Mutating a minibinder against a cyanobacterial-group nucleoside phosphorylase domain

Target, a nucleoside phosphorylase domain-containing protein from the Cyanobacteriota/Melainabacteria group: MEKGVSNLFGAFFVLKPKEIKASVVISPILYPKHFGSAEIHKSVLSYLVADFPGFTFVKTPMTQSAVFDLVLLLKKTKCREVVFIGALGGLLKGLKIGDVVTTNSAKPIQSVSSIHEETRKNLLAWKRRGVVGIDFETKAFFAAAKKAKLYARARYVVTDLPLNKPFYCEKSPEEKARIQIVLKQLCELNG

Starting binder, 83 residues: MRVVVERGGVTIERYLDNARAVREALESAMDDVRELGDERLLDLLESLDREARRISGRPSDRFLRRVQRAIRAADRLRRRAAR

This is the structural model for those sequences.
Amino acid sequence: MEKGVSNLFGAFFVLKPKEIKASVVISPILYPKHFGSAEIHKSVLSYLVADFPGFTFVKTPMTQSAVFDLVLLLKKTKCREVVFIGALGGLLKGLKIGDVVTTNSAKPIQSVSSIHEETRKNLLAWKRRGVVGIDFETKAFFAAAKKAKLYARARYVVTDLPLNKPFYCEKSPEEKARIQIVLKQLCELNG
Amino acid sequence: MRVVVERGGVTIERYLDNARAVREALESAMDDVRELGDERLLDLLESLDREARRISGRPSDRFLRRVQRAIRAADRLRRRAAR
Repeated sequence: MEKGVSNLFGAFFVLKPKEIKASVVISPILYPKHFGSAEIHKSVLSYLVADFPGFTFVKTPMTQSAVFDLVLLLKKTKCREVVFIGALGGLLKGLKIGDVVTTNSAKPIQSVSSIHEETRKNLLAWKRRGVVGIDFETKAFFAAAKKAKLYARARYVVTDLPLNKPFYCEKSPEEKARIQIVLKQLCELNG
Repeated sequence: MRVVVERGGVTIERYLDNARAVREALESAMDDVRELGDERLLDLLESLDREARRISGRPSDRFLRRVQRAIRAADRLRRRAAR
């Protein structure tokens, strides 16, 4: 019989709790190969897990629950700090595609559960209240990190400007190249 | 080379890897300073923007440091005004 409660952690991480490093990096947009060569473990829940010198990396699905559940399980490990690396729809005046945004809290970021929440009315209201940008995962990330008592920060590449150049509009070659350079640099900062 | 500013409770980093990126960063800073009415700083930023428009290749490190200092000054002005 393979039905057992003891395998929940393994269903997310593949690795045992003691194998998770004190520093963890998670991302819905980066893959293990962005950080270097490593053995890649694919979980039954579609997470990709790689163990690097100095940190454990996990590629997450792009939903709030996927991020929340993964981060909360870090409570069972020696993990002390977690970094989220994601994409951001920039709202703050002056943000450009390719900018990097860093925050230690969810307050400046509006997370949504559905792209259908990104109406012009909502976007304008969020911008008026001083929201820096929008995404899917940040609220869940910080909520789970708080429950797991982890030091947490999030870093983002601005990939779109929802009020001016939404994610589905074609980016210029320069903007595309900029995003790739920035993603590489984000990986280097966490290695 | 990059410029780092703090705004809206976050840290924002912009990489200055070509003249176009420099001009975009300067444009953002000029917009902020124009709203705040500091003519001396605006003149400095506009001068740097004119220099950036004459650059056909990679900006020099010396020029980029001047840009960084001016943008940081604009950021400090904006943060003081926001308080």

The site centres on a target strand running from D99 to T103. The binder's second strand pairs with it, T11 and E13 making backbone hydrogen bonds to target T102 and V100. Target L92, L95, V101, P108 and V132 offer nonpolar surface, and a target helix presents E174, R178, I181, V182 and Q185. Throughout, residues numbered above 83 are the target's, and all mutations are in the binder. Nothing here is measured: the structures and every change in binding are a model's predictions. Each step starts from the parent, the best design so far.

Step 1 is S28D, and the score is about level. S28, on the binder's first helix, only grazes target G94 and K96. Aspartate forms a salt bridge with K96, but binder R14 now lies close to that same positive charge, and binder E35 loses its bridge to target K93. These effects may cancel. The parent stays.

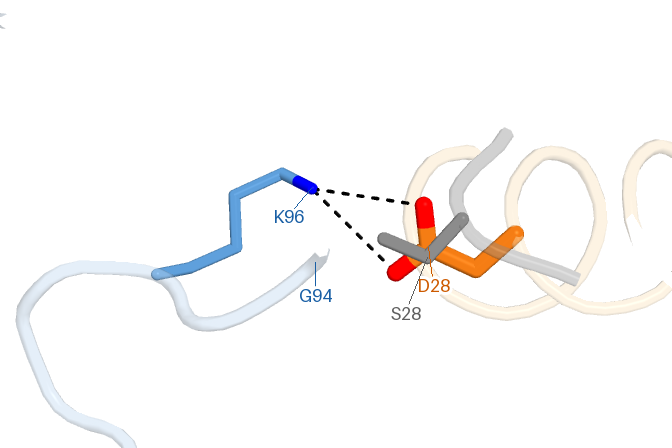
S28D beside target G94 and K96, with the old side chain in gray, the new one in orange and target residues in blue. Throughout, dashed lines are the polar contacts of just the one model drawn; the description keeps to bonds found in a majority of the models.

Step 2 combines V10I and A19P, for a predicted loss. Isoleucine meets the same target V101, P108 and V132 as valine, while binder R7 comes away from target L92. Position 19 has no lasting contact either way. Proline may disturb the first helix, or isoleucine may crowd its patch; the step cannot tell these apart. Both are dropped.

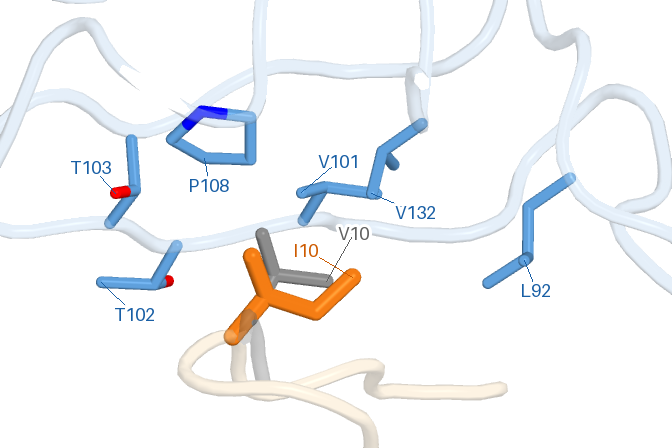
V10I among target L92, V101, P108 and V132.

Step 3 makes Y15F, L16E and R20K, and is far inferior by the score. Without its hydroxyl, the ring at 15 trades target V182 for V100 and stays against Q185. E16 gains a salt bridge to target R178, but K20 does not keep arginine's bridge to target E174. Binder E13 also stops packing against V100, and the E35 bridge goes. The lost interactions plausibly outweigh the new one, though no single mutation can be blamed. None is kept.

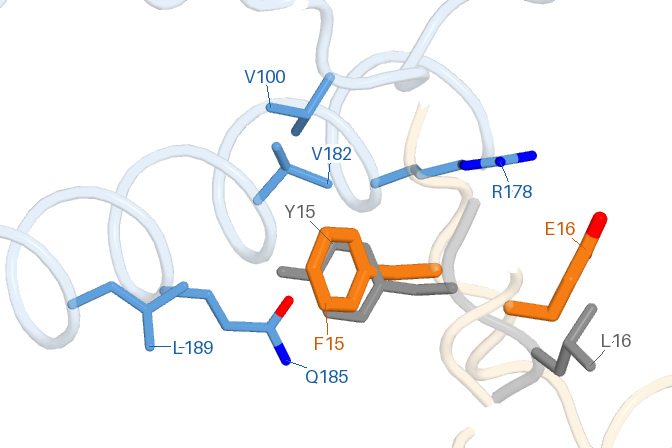
Y15F and L16E with target V100, R178, V182 and Q185.

Step 4, T11V with Y15E and D17E, brings no clear predicted change. V11 keeps the bond to target T102, as expected for a backbone interaction. E15 gives up tyrosine's packing against target V182 and Q185. E17, longer than the aspartate that only brushed the target helix, forms a salt bridge with R178, while the E35 bridge is lost. This looks like an even trade, and the parent stands.

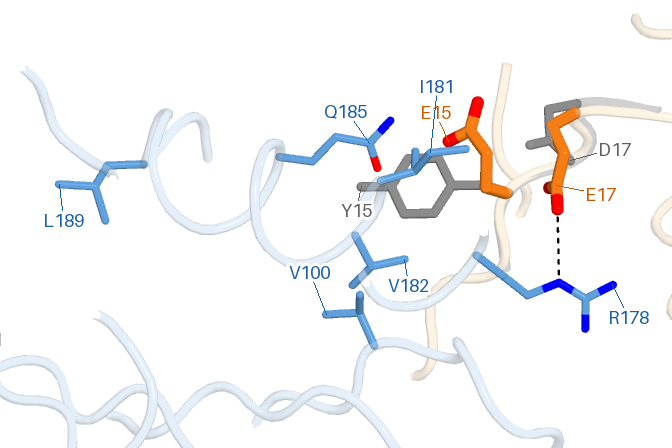
Y15E and D17E facing target R178, I181, V182 and Q185.

Step 5 pairs Y15N with D17L and gives a predicted gain. N15 replaces ring packing with a hydrogen bond to target Q185. L17, in the loop after the second strand, lies against target R178 and I181; leucine can suit both, since arginine has a nonpolar stem beneath its charge. Binder N18 also gains a hydrogen bond to target E174, although the E35 bridge is lost. The credit cannot be divided, and both mutations enter the parent.

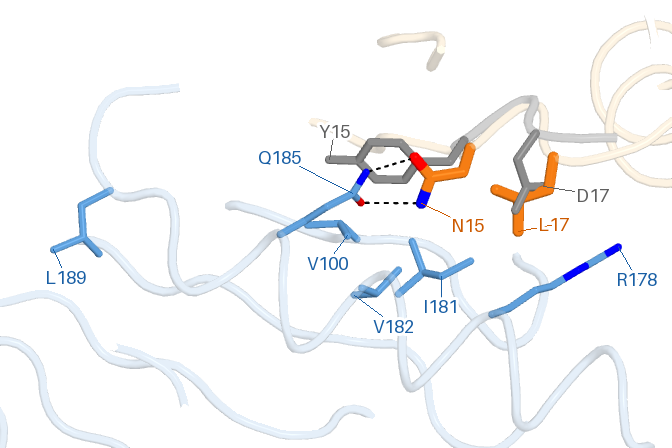
Y15N and D17L facing target R178, I181, V182 and Q185.

Step 6 is E13A, which scores about the same as the new parent. Alanine retains the backbone hydrogen bond to target V100 but loses the side-chain packing there and the salt bridge to target R155. The glutamate side chain therefore seems to add little net benefit, perhaps because pairing charges costs them some hydration. E13 stays.

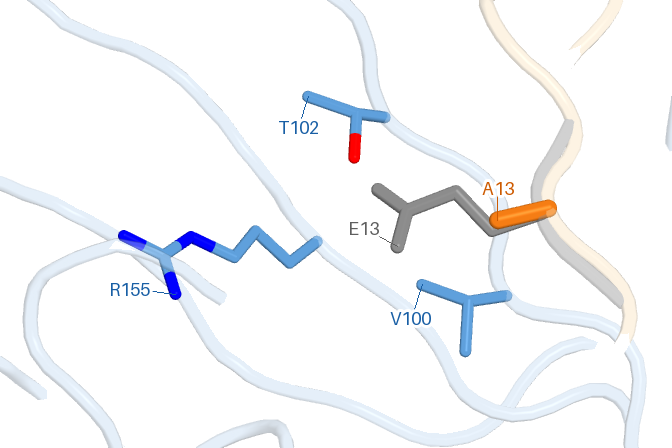
E13A near target V100, T102 and R155.

Step 7 introduces A21I and I71V, and the prediction is essentially unchanged. I21 rests against target R178, which alanine hardly reached, and binder R2 and E13 pick up contacts with target Q185. Position 71, in the third helix, has no stable contact with the target. Either the added contacts are worth little or the smaller valine offsets them. Neither mutation is retained from this step.

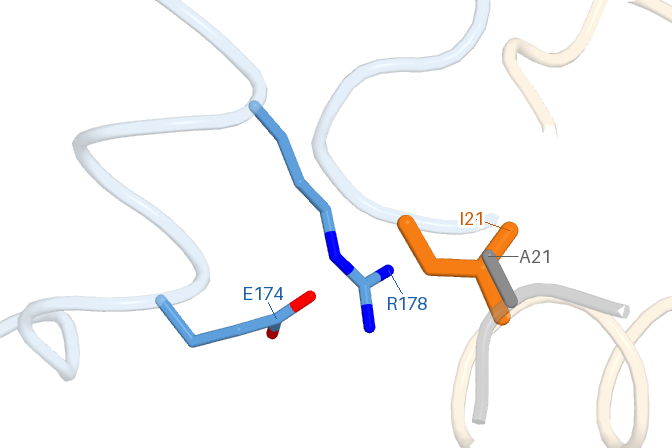
A21I beside target E174 and R178.

Step 8 applies I12F and L17D, with a large predicted loss. F12 still touches target L95 but exchanges D99 for V101. Returning position 17 to aspartate removes the packing against target R178 and I181, and the recovered E35 bridge does not compensate. Losing leucine is a likely cause, consistent with step 5, but a bulky ring in the paired strand may also cost. Both are discarded.

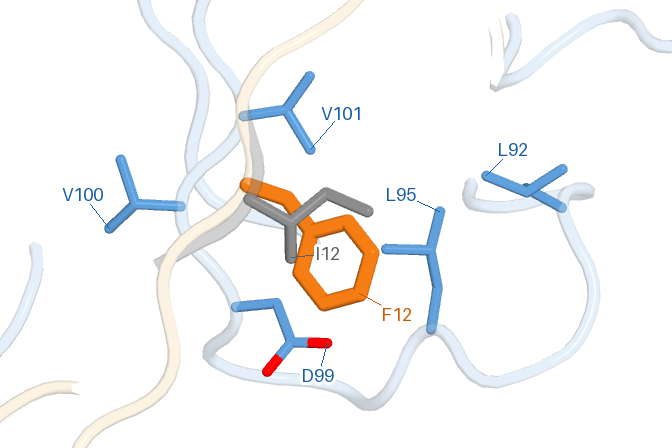
I12F among target L92, L95, D99 and V101.

Step 9 makes G8N, A21I and S28N, and is superior by the score. In the turn between the binder's strands, G8 made only glancing contact; N8 lies against target L92 and hydrogen-bonds to the backbone of G130. N28 packs against target G94 and bonds to its backbone, where the parent's serine had no steady contact. I21 again meets R178. Since A21I brought no gain alongside I71V, the asparagines are the likelier contributors, their amides suiting exposed loop backbone, but neither is isolated. All three join the parent.

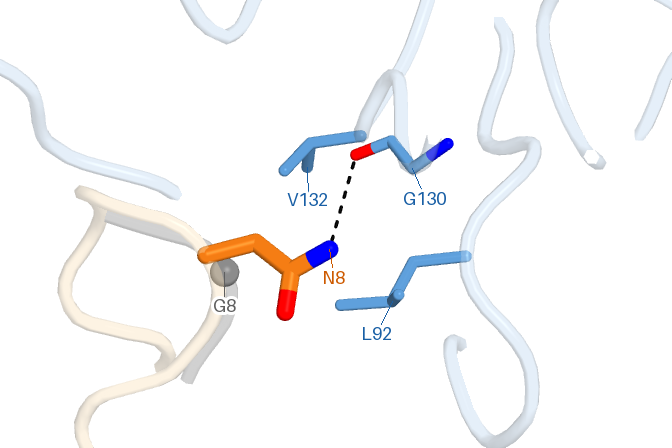
G8N with target L92, G130 and V132.

Step 10 is V5T, and the result is a predicted gain. Neither residue at this first-strand position holds a contact with the target, so the contacts do not explain it. Threonine keeps valine's strand-friendly branched shape and adds a hydroxyl, which might act within the binder itself. T5 is carried forward.

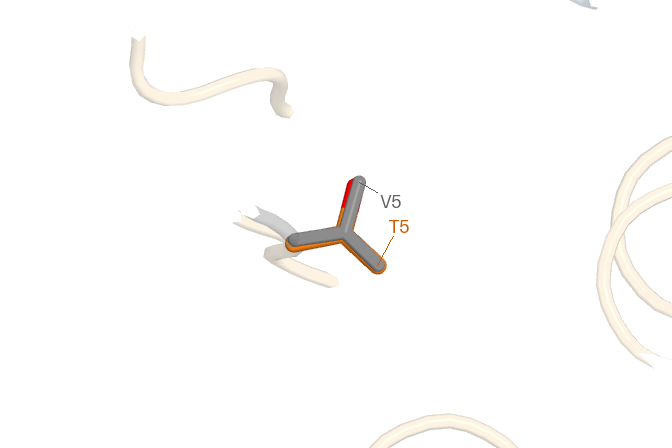
V5T, with no target residue near enough to draw.

Step 11 combines N8V and I12V, and the design is far inferior by the score. V8 has no amide to bond to target G130 and also leaves L92. V12 keeps isoleucine's partners, target L95 and D99. The binder shifts: V10, E13 and L17 lose packing against target V101, V100 and I181 respectively, and R14 nears the like charge of target K96. New contacts from N15 and R20 to the target helix do not make up for this. Loss of the turn's hold may start the shift, though the shorter V12 could contribute. The parent stays.

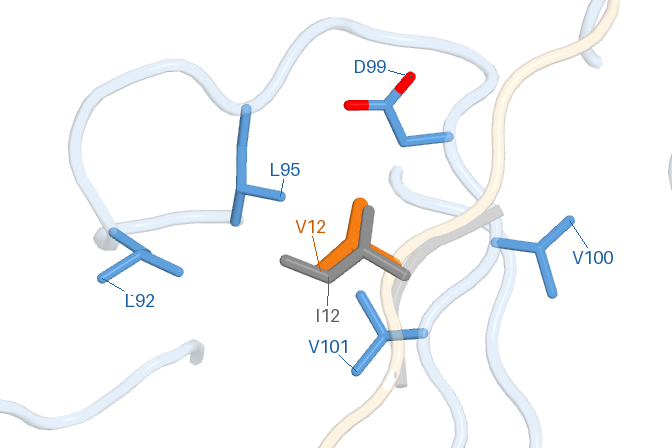
I12V among target L92, L95, D99 and V101.

Step 12, N15Q with I21F, yields a predicted loss. Q15 preserves the hydrogen bond to target Q185, and F21 touches target E174 as well as R178. The contacts alone do not account for the decline. A more flexible amide, or a ring placed by charged groups, may fit less comfortably. N15 and I21 remain.

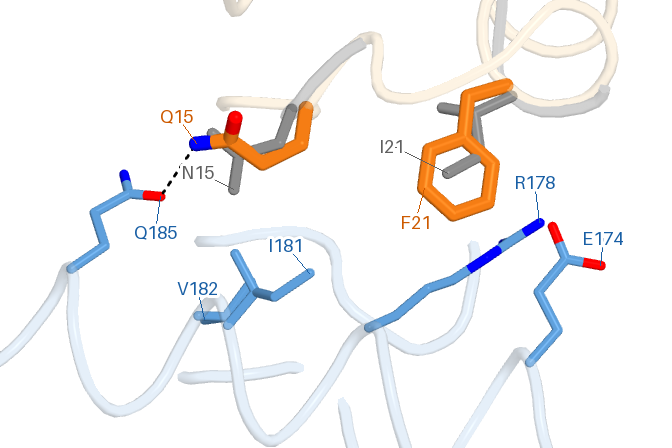
I21F and N15Q along target E174, R178, I181, V182 and Q185.

Step 13 is G9M, and the predicted loss is large. G9, in the turn, makes a backbone hydrogen bond to target T103. With methionine the binder cannot be placed reliably, so its new contacts cannot be read. Glycine allows backbone angles that other residues resist, and this turn may need them. G9 is kept.

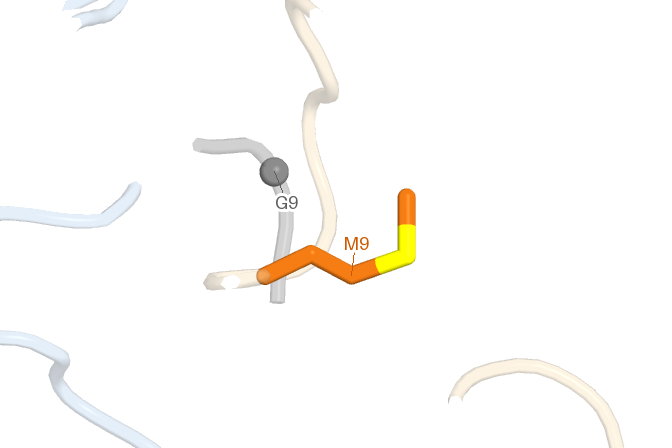
G9M, with no target residue close enough to appear.

Step 14 makes V10Y, which is inferior by the score. Tyrosine keeps target P108 and V132 but swaps V101 for L92. Meanwhile binder R7 loses its own contact with L92, and N8 loses its bond to target G130. The ring appears too large for this patch, displacing its neighbours. V10 stays.

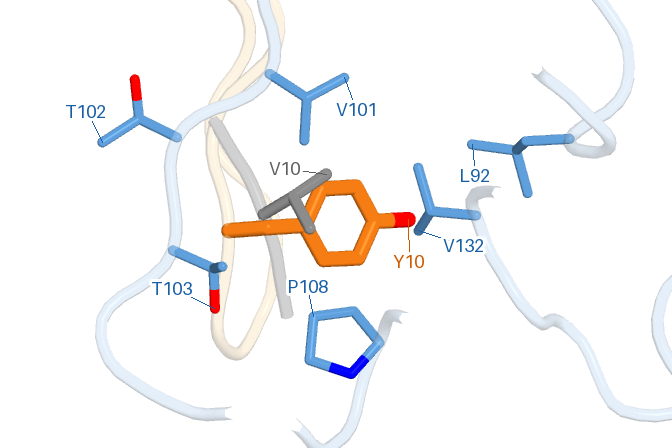
V10Y among target L92, V101, P108 and V132.

Step 15 brings E13Q, N15Y and E24L, for a large predicted loss. Q13 retains only the backbone bond to target V100. Y15 packs against target V182 and Q185 in place of the hydrogen bond. L24 still touches target K96 but cannot form glutamate's salt bridge to R178, against which binder L17 now packs. Because E13A was tolerated in an earlier parent, positions 15 and 24 are the stronger suspects, although E13 here also gives up a hydrogen bond to Q185. None is adopted.

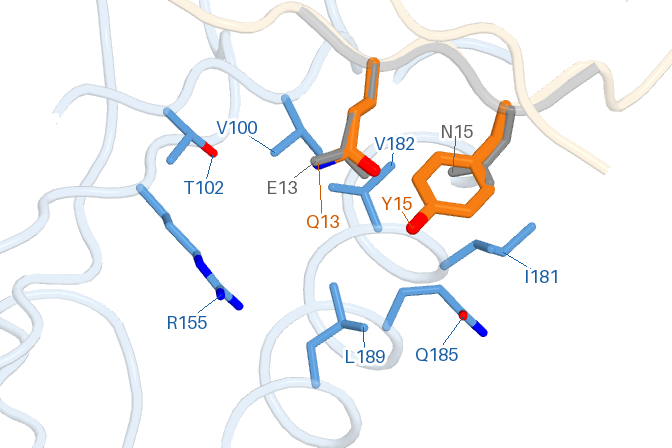
E13Q and N15Y with target V100, R155, V182 and Q185.

The best design overall is the parent from step 10, carrying V5T, G8N, Y15N, D17L, A21I and S28N. It is far superior to the start by the score, and its interface is predicted with confidence.

Final binder: MRVVTERNGVTIERNLLNARIVREALENAMDDVRELGDERLLDLLESLDREARRISGRPSDRFLRRVQRAIRAADRLRRRAAR

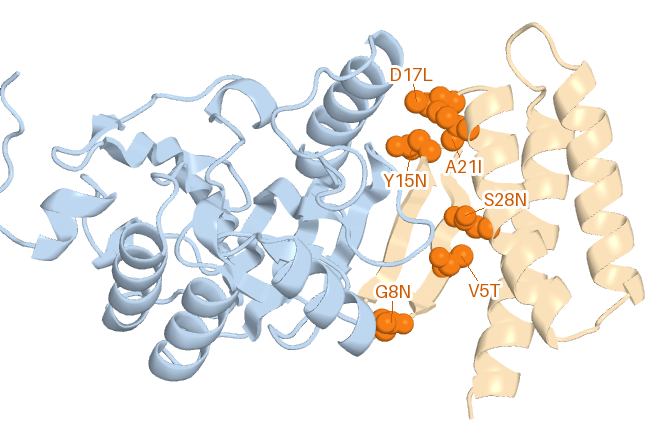
The final complex, with the target in pale blue, the binder in pale orange and side chains that differ from the start as orange spheres.

The predictions favor a binder strand paired with target V100 and T102, where positions 11 and 13 appear to work mainly through backbone. Beside them they favor moderate nonpolar side chains, V10 against target V101, P108 and V132, and I12 against L95. The preferred turn has glycine at 9, and asparagines at 8 and 28 reach target loop backbone. Along the target helix, the favored combination is a short amide at 15 for Q185, aliphatic residues at 17 and 21 for I181 and R178, and complementary charges, R20 for E174 and E24 for R178. Most of these preferences come from combined mutations. R14 bridges to target D99 but is never varied, and T5 is favored without touching the target. The predictions argue against replacing G9 or putting a large ring at 10, and more tentatively against rings at 12 or 21, proline in the first helix, and giving up the contacts made by positions 8, 17, 20 and 24.